# Mutating a nanobody against a NUDIX protein

The target, a NUDIX domain-containing protein from Mycoplasmatota: MRRYNLIMVLDPSEQHILMCHRQSDPYKGKYNLVGGKIDDGEVIINSAYRELFEETGITRDEITLYPYLDFLWHPIKMSMNVFIGRLKHSVTLVEEVHPLTWVSINENFFDSDLYAGEGNIGHMVQIYHEIRGEIFDN

The starting nanobody: QVQLQESGGGLVQAGGSLRLSCAASGTTEGIFFMGWYRQAPGKEREFVATIAKSRKPFYADSVKGRFTISRDNAKNTVYLQMNSLKPEDTAVYYCAVWKVLRRMEGYWGQGTQVTVSS

Predicted complex (target, then binder):
């Protein structure tokens, strides 16, 4: 089973999440969360910070990442470790491959024409709405 | 493990209504979302509706205003009231539930056929 991370990055207001506009398959033309493959032997949270920096330019000083969900998607034999973090301040993004955009947290993330993950991003965001006061201390 | 028992599918004329039910049993602690996906022949499985344990519903745009999702938390049962059915709604409808305890896990029913004749 291949292992991946995903990162829900919230702006300081917690009203937007950072998404990438996929330029290649899988999910070409759709919006997805930032993330990637976890390298063999890599500590999982370090993998999340590495992928975040590589794809967006966001550094460890600008965000604290917390473990959020472990997700198993058995139909495609994939596992994901989902992290969540809130930016301490506005940042200048540095795009790698995929254009980056801030998307309102109130979007219908179950819309599979626009969003990757076959509704799973919608579930992740709805969990956030249900527990948001329990995630961040400040 | 979670077992899902679906019911309520069938054949109906366009403009008609059906009500789907899905009861969850087994290790049901932590069921957070209950919902429905559908798959028409030759198409990918698509999201229809989901409802959180708070009973807040979410719908695909194609069914909003026509379908109503509800749940009975005491019975671990989710319902999909499907009104104003169209031939395009013809599909196998799959019940799905998501447990959120230490991790998020999805469980799927075997599906129930809904056929809408023109």
């Amino acid at each position: 089973m291949r292992r991946y991370n995903l990162i829900m990055v919230l702006d300081p207001s917690e009203q937007h999440i950072l998404m990438c506009h996929r330029q290649s398959d899988p999910y070409k033309g759709k919006y997805n969360l930032v993330g990637g493959k976890i390298d063999d032997g890599e500590v999982i949270i370090n993998s999340a910070y590495r992928e975040l920096f590589e794809e967006t330019g966001i550094t460890r000083d600008e965000i604290t990442l917390y473990p959020y969900l472990d997700f198993l998607w058995h139909p495609i034999k994939m596992s994901m470790n989902v992290f969540i973090g809130r930016l301490k301040h506005s940042v200048t993004l540095v795009e790698e491959v995929h254009p980056l955009t801030w998307v309102s947290i109130n979007e219908n993330f179950f819309d599979s024409d626009l969003y990757a993950g076959e509704g799973n991003i919608g579930h992740m965001v709805q969990i956030y709405h249900e527990i948001r006061g329990e995630i961040f201390d400040n | 493990q979670v077992q899902l028992q679906e019911s309520g599918g069938g054949l109906v004329q366009a403009g008609g209504s059906l009500r789907l039910s899905c009861a969850a049993s087994g290790t049901t602690e932590g069921i957070f979302f209950m919902g429905w996906y559908r798959q028409a022949p030759g198409k990918e499985r698509e999201f229809v509706a989901t409802i959180a344990k708070s009973r807040k519903p979410f719908y695909a745009d194609s069914v909003k205003g026509r379908f109503t999702i509800s749940r009975d938390n005491a019975k671990n049962t989710v319902y999909l009231q499907m009104n104003s059915l169209k031939p395009e709604d013809t599909a196998v409808y799959y019940c799905a539930v998501w447990k959120v305890l230490r991790r998020m896990e999805g469980y799927w029913g075997q599906g129930t056929q809904v056929t809408v004749s023109s």

The target site spans a helical face (His123, Gln126, Ile127, Glu130), a strand running from Leu69 to Trp73, and loop residues including Phe110. The nanobody's CDR1 and CDR2 loops meet the helix, CDR2 and the framework cover Phe110, and CDR3 lies along the strand.

All structures and binding outcomes here are computed predictions, not measurements. Residues are numbered sequentially along each chain, not by an antibody scheme. Each round mutates the working design, the best nanobody so far.

## 1. What comes of tyrosine in place of Phe32, leucine in place of Phe33 and proline in place of Arg103?

Prediction: The modelled interface deteriorates, and the mutations are dropped. Originally, Phe32 rests against the target's Ile127 and Glu130, Phe33 against His123, Gln126 and Ile127, and Arg103 against Asp70 and Leu72. The variant cannot be placed reliably, and no single mutation can be blamed.

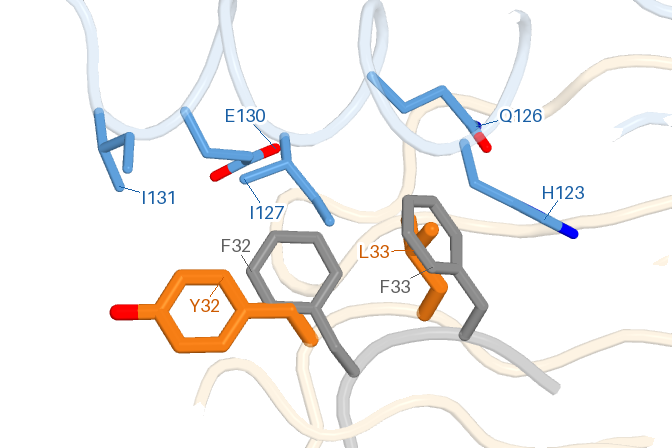
Leucine in place of Phe33 and tyrosine in place of Phe32, with old side chains gray, new ones orange and target residues, including His123, Ile127 and Glu130, blue. The close-ups each come from a single predicted structure, whose polar contacts are dashed; some don't hold up in repeat predictions, and the text doesn't count them.

## 2. What about tyrosine in place of Phe32 alone?

Prediction: This is expected to enhance affinity greatly, and it joins the working design. The ring still lies against the target's Glu130, now hydrogen-bonds to it, and trades Ile127 for Ile131. The nanobody's Leu101 also gains a backbone hydrogen bond to target Arg132. Tyrosine's hydroxyl plausibly suits a spot where hydrophobic surface meets an acidic side chain.

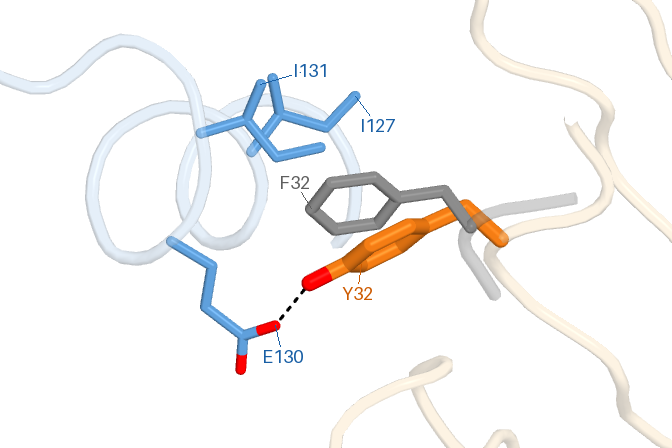
Tyrosine in place of Phe32, with target Ile127, Glu130 and Ile131.

## 3. How do histidine in place of Phe58, leucine in place of Val100 and glutamine in place of Gly106 fare?

Prediction: The set is predicted to be advantageous and is carried forward. His58 stays against the target's Phe110 and adds a hydrogen bond to Gln126, which phenylalanine's ring cannot form. Position 100 moves from target Ile127 to Leu69, while Gln106 only grazes target Trp73.

Elsewhere, the nanobody's Tyr32 returns from target Ile131 to Ile127, its Lys56 meets Gln126, its Trp98 exchanges Trp73 contact for a hydrogen bond to Asn120, and its Leu101 releases Arg132. The gain cannot be assigned to any one mutation.

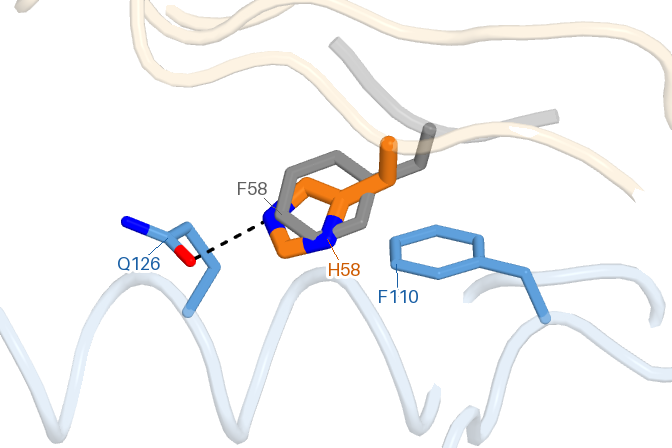
Histidine in place of Phe58, with target Phe110 and Gln126.

## 4. What follows from leucine in place of Tyr32, leucine in place of Ala52 and glutamate in place of Gln106?

Prediction: The predicted effect is strongly negative, so the working design stands. No dependable binding arrangement emerges. Leu32 cannot reproduce tyrosine's hydrogen bond to target Glu130, and Leu52 adds bulk where alanine just brushes the helix, but the mutations' effects are not separated here.

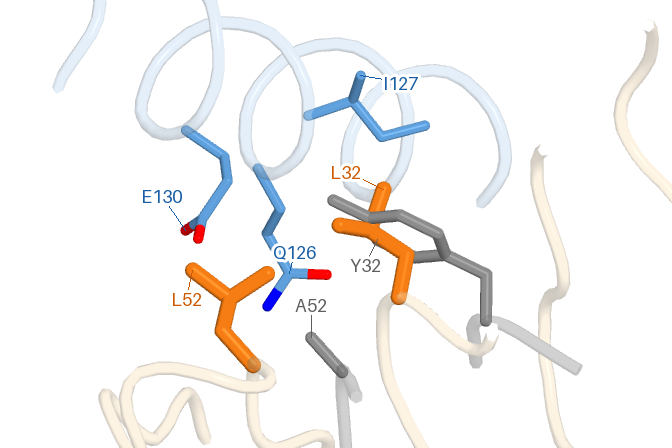
Leucine in place of both Tyr32 and Ala52, with target Gln126, Ile127 and Glu130.

## 5. What does arginine in place of Lys56 do?

Prediction: It is expected to reduce affinity, and lysine stays. Both side chains are positive and both lean on the target's Gln126, so the contacts do not explain the loss.

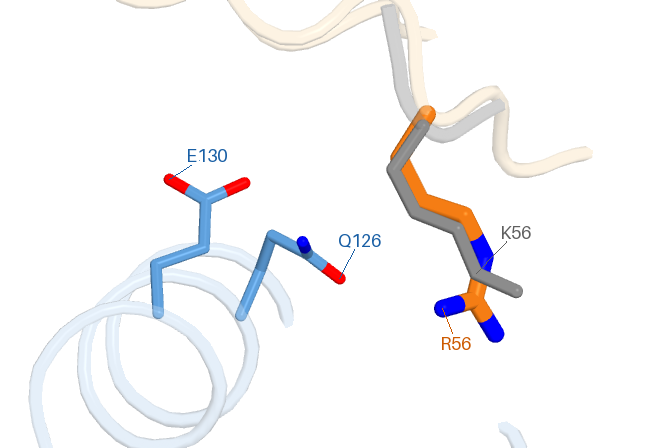
Arginine in place of Lys56, with target Gln126 and Glu130.

## 6. How does methionine in place of Phe33 fare?

Prediction: The modelled interface deteriorates sharply, and Phe33 is retained. Its ring covers the target's His123, Gln126 and Ile127, whereas the methionine variant has no trustworthy placement. A broad, rigid ring may fit this helix better than a flexible chain, consistent with the leucine-containing variant in round 1.

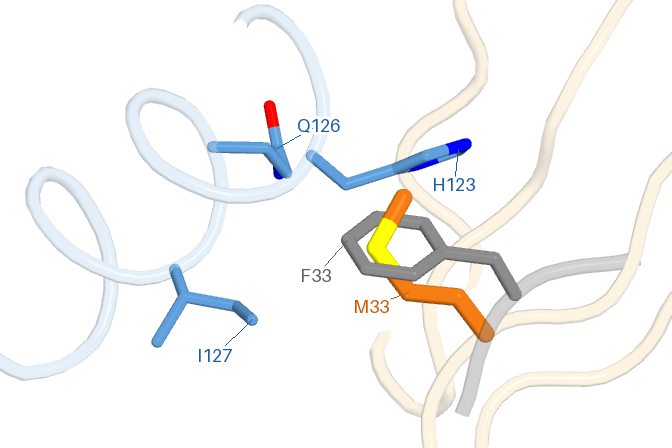
Methionine in place of Phe33, with target His123, Gln126 and Ile127.

## 7. What comes of tryptophan in place of Ser54, threonine in place of Lys56 and asparagine in place of Met104?

Prediction: Together they are predicted to be very damaging, and none is kept. Positions 54 and 56 lose their hold on the target's Glu130 and Gln126. Met104 lies against target Phe71 and pairs backbone to backbone with Asp70 and Leu72, while Asn104 touches Leu69 instead. The nanobody shifts and other contacts rearrange, obscuring each mutation's share.

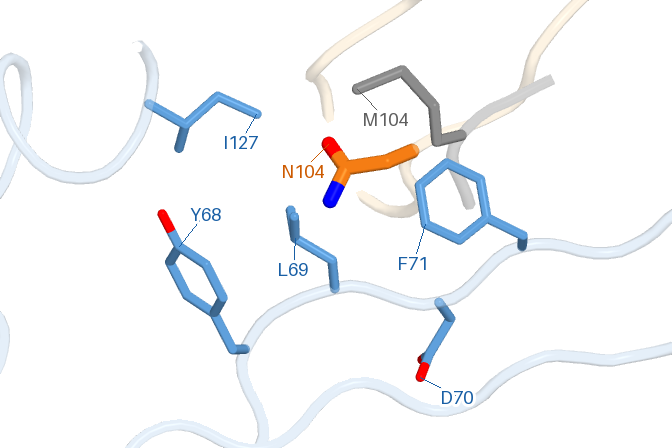
Asparagine in place of Met104, with target residues including Leu69, Asp70 and Phe71.

## 8. What about glutamate in place of Ser54?

Prediction: A large reduction in affinity is expected, so serine remains. Ser54 hydrogen-bonds to the target's Glu130. Glutamate bonds to target Gln126 instead and brings its negative charge close to Glu130. Repulsion is a likely cause, and the nanobody's Tyr32, Lys56 and Leu100 also lose packing, though its Glu105 and Gln106 gain some.

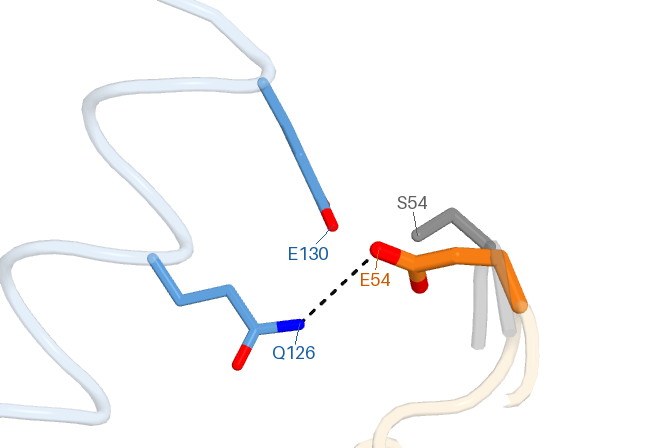
Glutamate in place of Ser54, with target Gln126 and Glu130.

## 9. What does serine in place of His58 do?

Prediction: The predicted effect is negative, and histidine stays. Serine still touches the target's Phe110 but loses the hydrogen bond to Gln126. It is probably too short to serve both partners.

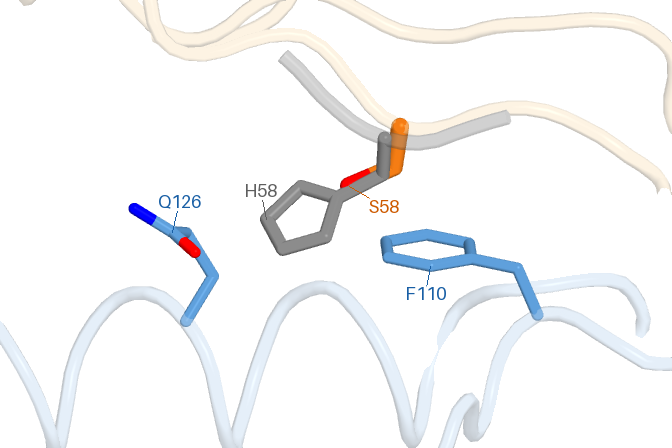
Serine in place of His58, with target Phe110 and Gln126.

## 10. How does isoleucine in place of Thr50 fare?

Prediction: This mutation is predicted to be severely damaging and is set aside. Threonine nestles against the target's Phe110 and His123 and hydrogen-bonds to the latter. With isoleucine, the complex cannot be modelled with confidence. The missing hydroxyl, the added bulk or both may be responsible.

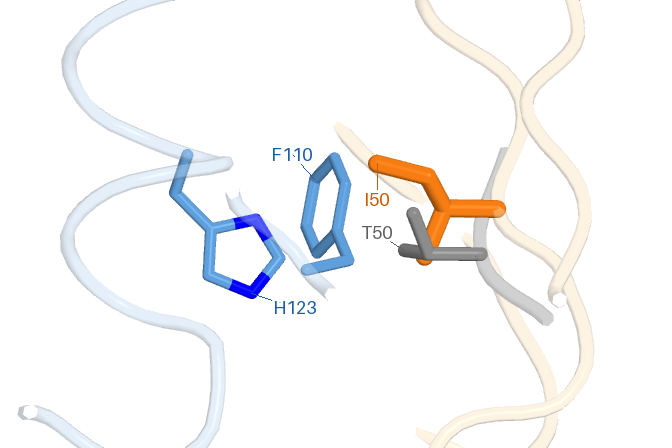
Isoleucine in place of Thr50, with target Phe110 and His123.

## 11. What follows from aspartate in place of Glu105?

Prediction: The modelled interface deteriorates, leaving the working design unchanged. Glutamate hydrogen-bonds to the target's His74, whereas aspartate merely skims His74 and Leu72. Since the charge is the same, reach appears to matter.

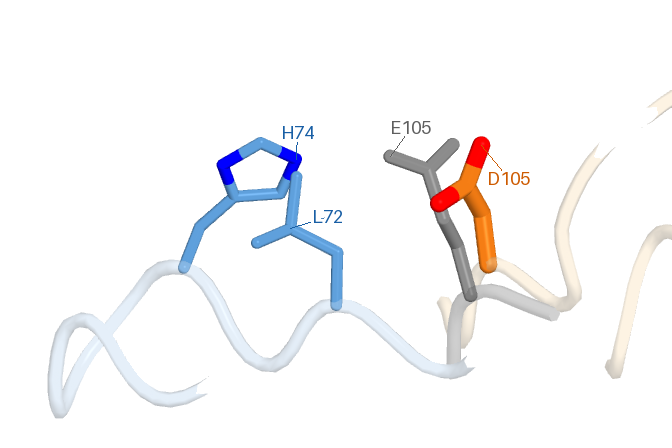
Aspartate in place of Glu105, with target Leu72 and His74.

## 12. What about arginine in place of Ala52?

Prediction: It is expected to reduce affinity substantially, and alanine is kept. Alanine hardly meets the target, while arginine forms a salt bridge with its Glu130. However, the nanobody's Ser54 loses its hydrogen bond to that glutamate, and Tyr32 loses its packing on the helix. The new bridge seems to cost more than it supplies.

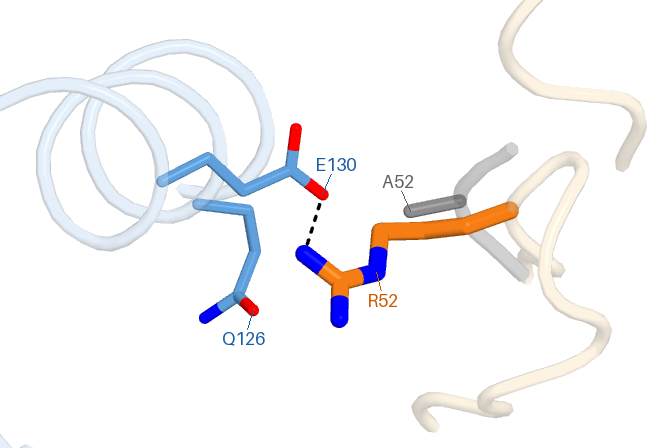
Arginine in place of Ala52, with target Gln126 and Glu130.

## 13. What comes of tyrosine in place of Thr50, histidine in place of Tyr59 and arginine in place of Glu105?

Prediction: The predicted effect is heavily negative, and all are discarded. The original residues hydrogen-bond to the target's His123, Asn108 (a backbone bond) and His74, respectively. The variant's position on the target is uncertain. Crowding at 50 and charge reversal at 105 are plausible causes, but neither is isolated.

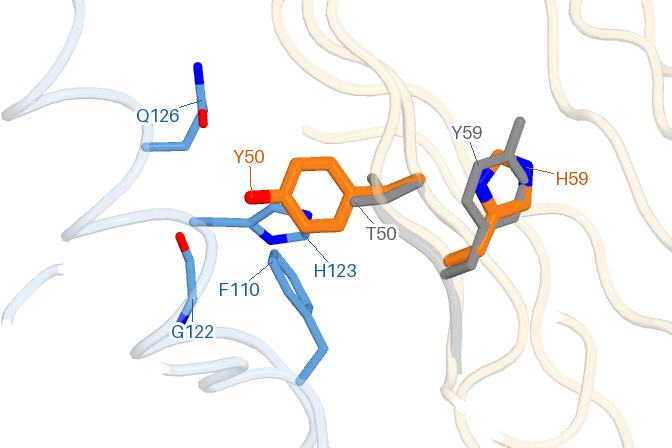
Tyrosine in place of Thr50 and histidine in place of Tyr59, overlaid on the earlier design's pose, with target Phe110, Gly122, His123 and Gln126.

## 14. What does phenylalanine in place of Tyr59 do?

Prediction: The mutation is predicted to be tolerated, with essentially no change, and the working design keeps tyrosine. The backbone hydrogen bond to target Asn108 survives, suggesting that the hydroxyl contributes little.

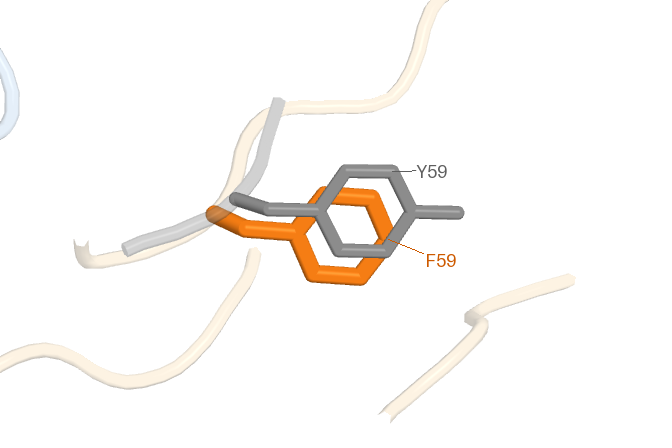
Phenylalanine in place of Tyr59, with no target residue near enough to draw.

## 15. How does glutamate in place of Gln106 fare alone?

Prediction: The modelled interface improves, and the mutation is adopted. Where glutamine only grazes the target's Trp73, glutamate settles against it and forms a hydrogen bond, plausibly with the indole NH. The nanobody's Trp98 loses its bond to target Asn120, apparently an affordable cost. In hindsight, round 4's loss probably stems from one or both leucines.

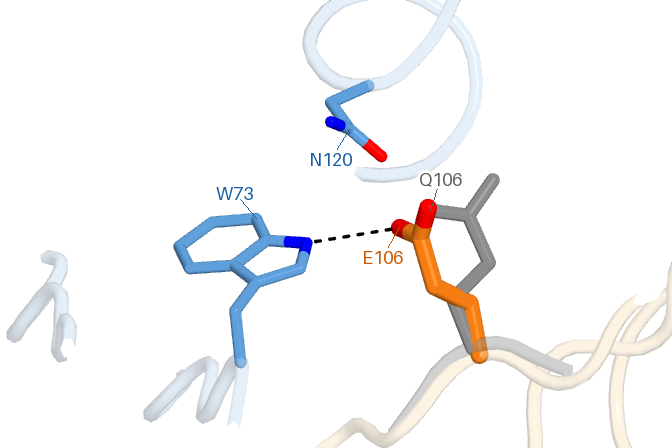
Glutamate in place of Gln106, with target Trp73 and Asn120.

## What this target wants

The best design overall comes from round 15: QVQLQESGGGLVQAGGSLRLSCAASGTTEGIYFMGWYRQAPGKEREFVATIAKSRKPHYADSVKGRFTISRDNAKNTVYLQMNSLKPEDTAVYYCAVWKLLRRMEEYWGQGTQVTVSS

It carries Tyr32, His58, Leu100 and Glu106. Its interface is modelled with confidence, and it is predicted to bind far better than the starting nanobody.

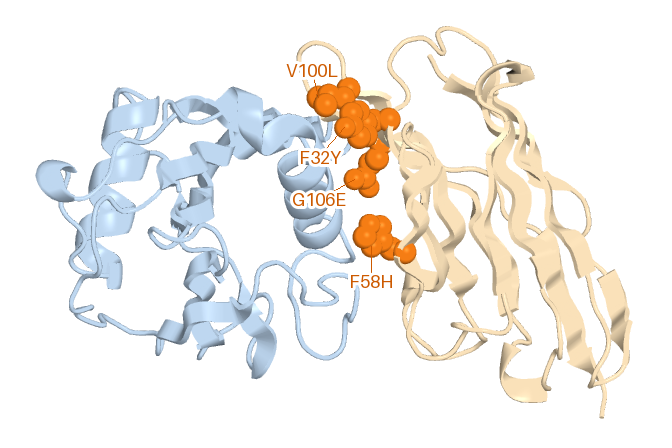
The final complex, with the target pale blue, the nanobody pale orange and side chains that differ from the start as orange spheres.

Against the target's helix, the predictions favor aromatic rings at nanobody positions 32 and 33, with neutral hydroxyls at 32 and 54 to meet target Glu130. Beside target Phe110, they favor residues that both pack and hydrogen-bond: the nanobody's Thr50 and His58.

Along the target's strand, the preferred models keep the backbone pairing of nanobody Met104 and use glutamates at 105 and 106 to reach target His74 and Trp73.

The predictions argue against negative charge at nanobody position 54, losing the ring at 33, enlarging 50 or 52, shortening 58 or 105, and arginine at 56. Even a new salt bridge can be a poor trade if it displaces neighboring contacts.